Point mutants of a nanobody designed against ribonuclease H

The target was ribonuclease H from Mycena albidolilacea.

Target sequence: MGNGAGGIWTATKFAPPAGSANPQDVFAVRRVAAVKSVPFQRFCLRRRHANSPECAPAGLRTMCVFADGACINNGSTTVAPQAGCGFVFNRAQGGTVGFPLEKEGPDGLGHAHTSNRAELRAVIGALEFRSWWGERWERIVIVTDSTYVAGGATEWIRIWAGRKWVKSSGSKVQNQDLWELLSAKIGGYAEGGCEISFWSVPRKYNQEADGAATAAAAREGLQSYQKQTGILV

Starting nanobody sequence: QVQLQESGGGLVQPGGSLRLSCAASGSTFGIRAMGWYRQVPGKERELVATITRNGLTTFADSARGRFTISRGNAKNTVYLQMNNLKPEDTAVYYCWSFNRGYKDTDTWGQGTQVTVSS

Predicted starting complex, target first:
């Protein structure tokens, strides 16, 4: 219902069971499939299916992905700011992805590197990495420590689009290009039968994605936007 | 507030080795990464090596294979082992730390001179 209204798709907020704060109490690593000796592990919702070897078909079949961004040398006059993105979708080799933020957005224009831009780009990277609905997931929970990304994706983007991307202060909403792309991805997932939800957590529960993003920020990024894709994971 | 103290710089002959140390003090709980940059007069500071809180390392191309970076037992100290030093490694080496607070922030040491000369 909140998705697709007014031509802008929004995500939902994930309400963890019984007020749980730690994603590891809600999601567990499970093997869900294997393809040619490549094990598929995912963070599967556990509270409804604690004794199941896989996520049960009752209720929404749900996995989570941890996402984070980092911007090193932010505000420095001696070294240019550099941002990086990270996401984690399992505990196996290849289940942690880090990539530098590109200089140009999907609109072909240059955009300054900031923590907020990297955090948003990390989520888009995770959603582009695979068409997760093809693995029969009905909900992807994005775990993030960014209130900017979680608040924007679930609430503020509709307000921003309705005001033609101008904030109440009169200033332009930053990262419009990525926000429009994220909305389009959420819509594509919804058409594939997969809901996108956000869970904003304290940073201490997002350390692996944080490490991947921070390490990626130290690497030189590409000029142009490119998808991050995983074939054998 | 984080303070960074470097040590271990000096004069060394080509092919020699040095080990730089950096100790962080103050509000160190928020540190997510530490590392080293270097600067030659008239040029911008450039990254040499970084190590994240969970042990991921990144190296500049010029350092890869010759330098290693590690953390001390207390996790508030970082070491740069520099082997097979070349004259082009001559620079001021700055310890760097990356913190996540209100905004991502960076803290720099005062720098230590490394000179590679015969």
């Amino acid at each position: 219902m909140g998705n697709g209204a007014g031509g802008i798709w929004t995500a939902t907020k994930f309400a963890p069971p019984a007020g749980s704060a730690n994603p590891q109490d809600v999601f567990a690593v499970r093997r869900v499939a294997a393809v040619k000796s490549v094990p598929f592990q995912r963070f599967c919702l556990r509270r409804r299916h604690a004794n199941s070897p896989e996520c049960a078909p009752a209720g929404l079949r749900t996995m989570c992905v941890f996402a984070d961004g980092a911007c090193i040398n932010n505000g420095s006059t001696t070294v240019a700011p550099q941002a990086g993105c990270g996401f984690v979708f399992n505990r196996a080799q290849g289940g942690t992805v880090g990539f530098p933020l590109e200089k140009e957005g999907p609109d072909g224009l240059g955009h300054a590197h900031t923590s907020n831009r990297a955090e948003l780009r990390a989520v888009i990277g995770a959603l582009e990495f695979r068409s997760w609905w093809g693995e029969r997931w009905e909900r992807i929970v994005i775990v993030t420590d960014s209130t900017y990304v979680a608040g924007g994706a679930t609430e503020w983007i509709r307000i921003w689009a309705g005001r033609k991307w101008v904030k109440s202060s009169g200033s332009k909403v930053q990262n419009q290009d990525l926000w429009e792309l994220l909305s389009a991805k959420i819509g594509g997932y919804a058409e594939g039968g997969c809901e996108i939800s956000f869970w904003s957590v304290p940073r201490k529960y997002n350390q692996e994605a944080d490490g991947a993003a921070t390490a990626a920020a130290a690497r030189e990024g590409l000029q142009s936007y490119q998808k991050q894709t995983g074939i054998l994971v | 507030q984080v303070q960074l103290q470097e040590s271990g710089g000096g004069l060394v002959q080509p092919g020699g080795s040095l080990r730089l140390s950096c100790a962080a003090s103050g509000s160190t709980f928020g540190i997510r990464a530490m590392g080293w940059y270097r600067q030659v007069p008239g040029k911008e500071r450039e990254l040499v090596a970084t190590i994240t809180r969970n042990g991921l390392t990144t190296f500049a191309d010029s350092a890869r294979g010759r330098f290693t970076i590690s953390r001390g037992n207390a996790k508030n100290t970082v070491y740069l082992q520099m082997n097979n030093l070349k004259p082009e490694d001559t620079a001021v080496y700055y310890c760097w730390s990356f913190n996540r607070g209100y905004k991502d922030t960076d803290t720099w040491g005062q720098g230590t001179q490394v000179t590679v000369s015969s």

All structures and effects on binding described here were computed by a predictive model, not measured at the bench.

The first mutant of the starting baseline was W96P in CDR3, where Trp96 had rested against target Ile72 and hydrogen-bonded to target Asn73. The mutation was predicted to destabilize the complex severely. No reliable binding pose emerged. Proline lacks both the broad ring and the hydrogen-bond donor of tryptophan, and may also have distorted the base of the loop.

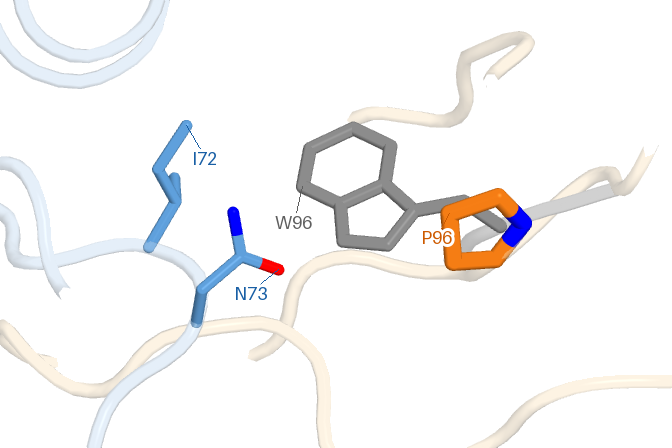
W96P overlaid on the baseline pose, with the old side chain in gray, the new one in orange and target Ile72 and Asn73 in blue. Dashes in these pictures mark polar contacts in a single prediction; the text counts only contacts that most of the models share.

T58F replaced a CDR2 threonine that hydrogen-bonded to the backbone of target Ala215 and lay against target Ala218. The calculation strongly disfavored this mutant and could not place it with confidence. A phenyl ring cannot make that hydrogen bond and was probably too bulky so close to the target helix.

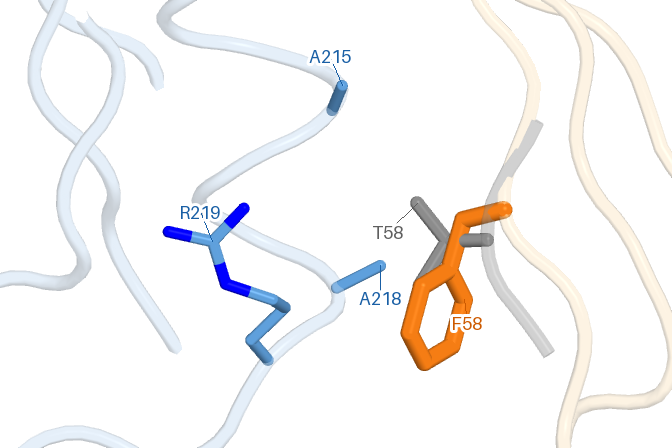
T58F with target Ala215, Ala218 and Arg219.

R100I altered CDR3 at Arg100, which formed salt bridges with target Asp68, Glu119, Asp145 and Asp210 while lying against the like-charged target Arg203. The mutant was a far poorer predicted binder. Its position on the target was uncertain, presumably because isoleucine offered the acidic cluster no compensating charge.

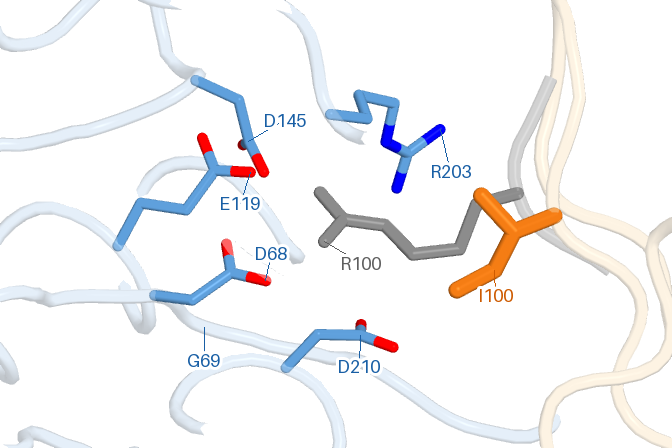
R100I with target Asp68, Gly69, Glu119, Asp145, Arg203 and Asp210.

In CDR2, N54S shortened an asparagine that only grazed target Gln207, Glu208 and Gly211. This mutant underperformed in silico. It had no well-defined pose, and the faint original contacts did not readily explain the loss.

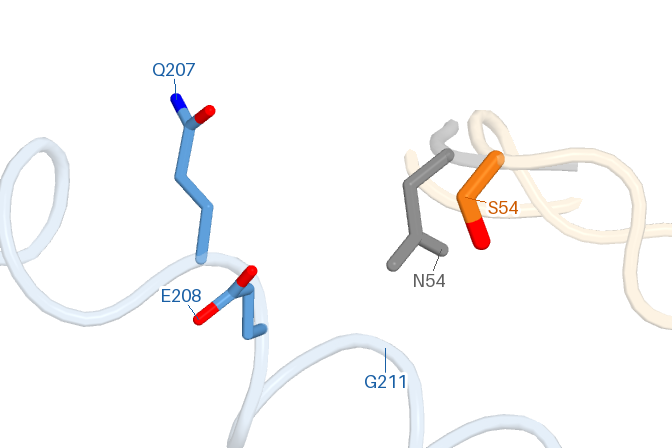
N54S with target Gln207, Glu208 and Gly211.

G101N added a side chain to Gly101 of CDR3, whose backbone hydrogen-bonded to target Arg203. The mutation was predicted to stabilize the complex and entered the baseline. Asn101 itself made no persistent contact with the target. However, binder Arg32 gained a hydrogen bond to the backbone of target Gly69 and contact with target Ala70, and the backbone of binder Asp104 bonded to target Asn74. Lost were the packing of Arg32 against target Asp210 and the hydrogen bonds from binder Tyr37 to target Asn73 and from binder Thr58 to target Ala215. The benefit was probably indirect, perhaps arising from a less flexible loop beside binder Arg100.

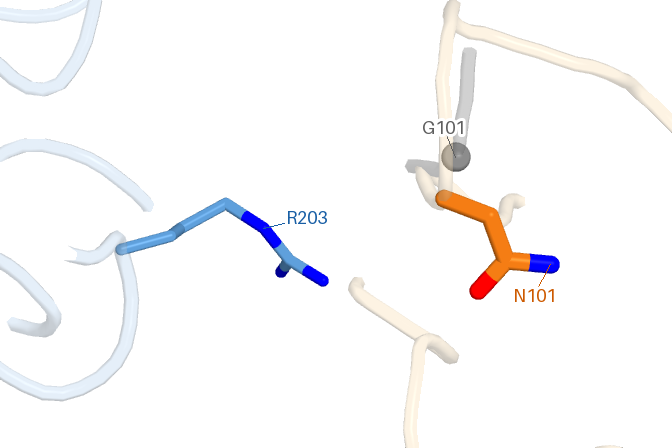
G101N with target Arg203.

L56P changed the CDR2 leucine that covered Gly211 and Ala215 on the target helix. The mutant was predicted to bind more weakly than the baseline. Pro56 only brushed Ala215, and binder Thr52 lost contact with Gly211, although binder Thr58 recovered its hydrogen bond to the Ala215 backbone. Such small target residues leave a flat surface, which leucine probably reached more fully than proline could.

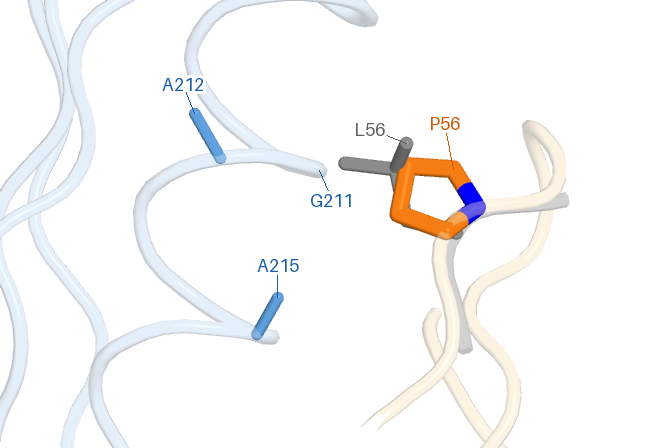
L56P with target Gly211, Ala212 and Ala215.

W96N placed a small amide at the CDR3 position where tryptophan, in this baseline, leaned on target Ile72. It underperformed by a wide margin in silico, and no dependable pose was found. Together with the proline result, this suggested that the site needed a large hydrophobic surface, for which hydrogen-bonding ability alone was no substitute.

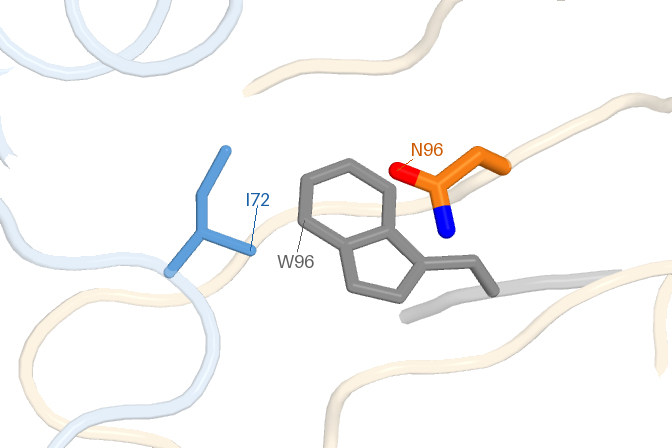
W96N with target Ile72.

D106N neutralized Asp106 of CDR3, which touched target Ile72 and Asn73 and hydrogen-bonded to the backbone of the latter. The calculation favored this mutant, which became the baseline, with G101N retained. Asn106 kept only the packing against Asn73. Binder Tyr37 regained its hydrogen bond to Asn73 and its contact with target Val79, and binder Thr58 again bonded to the backbone of target Ala215. Meanwhile, binder Arg32 lost a salt bridge to target Asp68 and its contacts with target Gly69 and Ala70. A neutral side chain may have let the nanobody settle better against this uncharged stretch of target loop.

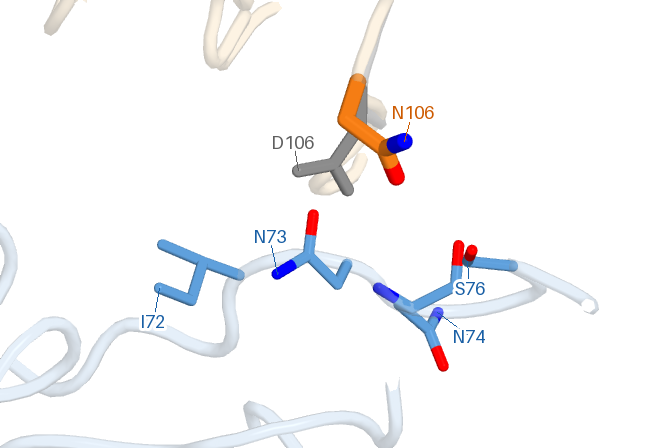
D106N with target Ile72, Asn73, Asn74 and Ser76.

In CDR1, A33Q lengthened an alanine that made only marginal contact with target Thr214. Much weaker binding was predicted. The mutant could not be positioned reliably, possibly because a space that accommodated a methyl group had no room for glutamine.

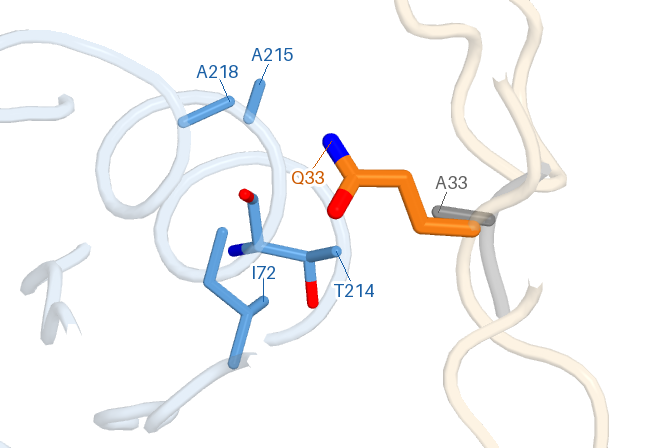
A33Q overlaid on the baseline pose, with target Ile72, Thr214, Ala215 and Ala218.

F98I exchanged the ring of Phe98 in CDR3, nestled among target Ala70, Cys71, Ile72 and Thr214, for a branched aliphatic side chain. The mutation was predicted to destabilize the complex greatly. Ile98 reached only Ile72. Binder Arg100 lost contact with Ala70, while binder Arg32 regained its interactions with target Asp68, Gly69 and Ala70. The ring apparently spanned the gap between the target's strand and helix in a way that isoleucine could not.

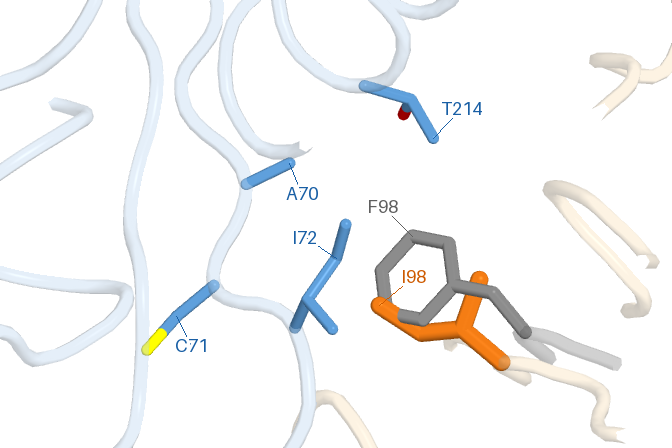
F98I with target Ala70, Cys71, Ile72 and Thr214.

R32S substituted serine for the CDR1 arginine, which in the baseline formed a salt bridge with target Asp210. This mutant was predicted to bind more tightly, and the mutation joined G101N and D106N in the baseline. Ser32 merely skimmed target Asp210 and Thr214, so the contacts alone did not account for the gain. One possibility was that Arg32 had competed with binder Arg100 for the same acidic patch, crowding positive charge near target Arg203.

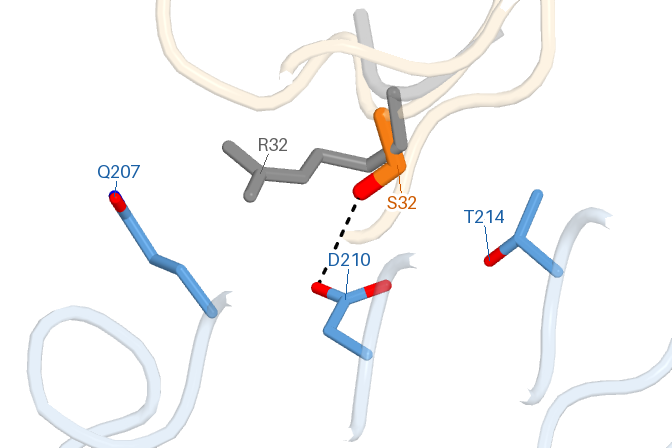
R32S with target Gln207, Asp210 and Thr214.

K103S removed a CDR3 lysine that had no lasting contact with the target. Predicted binding was essentially unchanged, and the baseline kept lysine. Ser103 likewise did not engage the target, consistent with a side chain that contributed little to the interface.

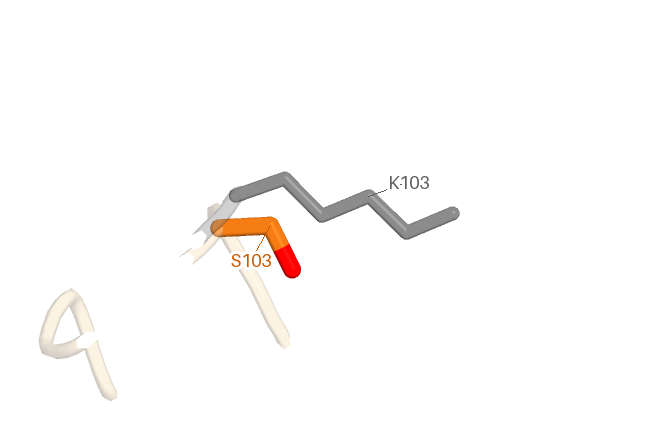
K103S, with no target residue near enough to be drawn.

R100L put leucine in place of binder Arg100. In this baseline the arginine formed salt bridges with target Asp68, Glu119 and Asp210, hydrogen-bonded to the backbone of target Gly69, and lay against target Ala70 and Arg203, bonding to the latter through its own backbone. The mutant was heavily disfavored by the calculation. As with isoleucine, no credible pose resulted, suggesting that any relief of repulsion from Arg203 was outweighed by the lost salt bridges.

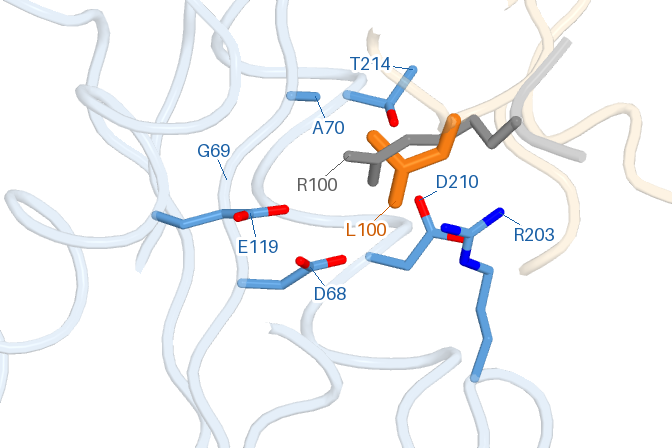
R100L with target Asp68, Gly69, Ala70, Glu119, Arg203, Asp210 and Thr214.

R100Y introduced tyrosine where the same arginine met target Asp68, Glu119 and Asp210. The result was a much poorer predicted binder, with no settled placement on the target. Neither an aromatic ring with a hydroxyl group nor an aliphatic side chain could stand in for arginine, which pointed to a need for positive charge with a long reach.

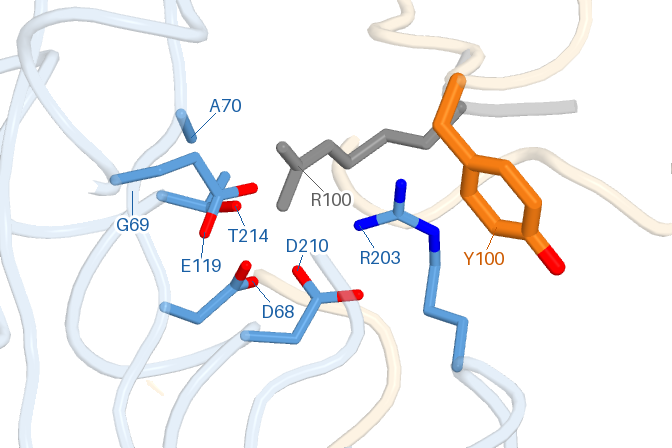
R100Y overlaid on the baseline pose, with target Asp68, Gly69, Ala70, Glu119, Arg203, Asp210 and Thr214.

F98V placed valine at binder position 98, where phenylalanine contacted target Ala70, Cys71, Ile72 and Thr214. In silico, this mutant greatly underperformed the baseline. Unlike the isoleucine mutant, it also lacked a trustworthy pose. Both results implied that hydrophobicity was insufficient here without the size and flat shape of the ring.

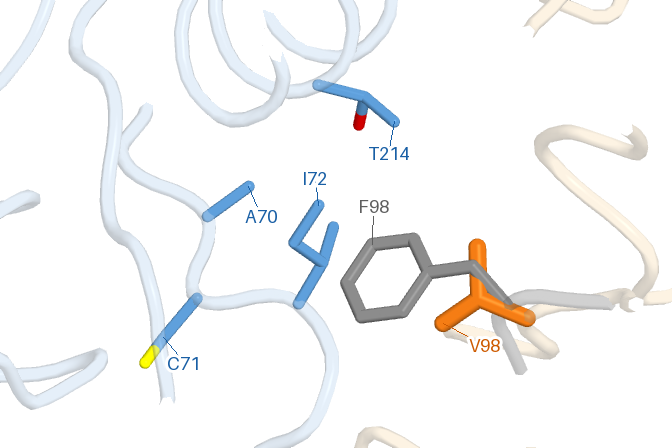
F98V with target Ala70, Cys71, Ile72 and Thr214.

The best design overall carried R32S, G101N and D106N. It was a far better predicted binder than the starting nanobody, and its interface was modelled with confidence.

Final nanobody sequence: QVQLQESGGGLVQPGGSLRLSCAASGSTFGISAMGWYRQVPGKERELVATITRNGLTTFADSARGRFTISRGNAKNTVYLQMNNLKPEDTAVYYCWSFNRNYKDTNTWGQGTQVTVSS

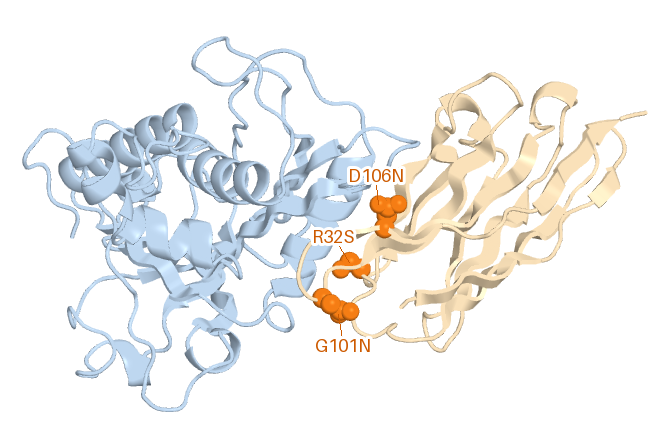
The final complex, with the target in pale blue, the binder in pale orange and the side chains introduced by R32S, G101N and D106N as orange spheres.

Taken together, the predictions favored an interface anchored by CDR3. Binder Arg100 supplied a long, positively charged side chain to the acidic cluster of target Asp68, Glu119 and Asp210. Large aromatic residues, binder Trp96 and Phe98, covered the target strand around Ile72, with the phenylalanine extending to target Thr214. Along the target helix from Gly211 to Ala218, the preferred CDR2 residues were Leu56 for nonpolar coverage, Thr58 for a compact hydrogen-bond donor and, for less clear reasons, Asn54. Binder Tyr37, Arg45 and Trp108 met target Val79, and binder Asp104 hydrogen-bonded to target Cys71 and Ser115, but these positions were not varied.

The predicted gains came from neutral polar residues around the binder's anchors, namely Ser32, Asn101 and Asn106, none of which added a firm contact of its own. The calculations argued against uncharged replacements at binder position 100, smaller nonaromatic residues at 96 or 98, added bulk at 33 or 58, serine at 54 and proline at 56.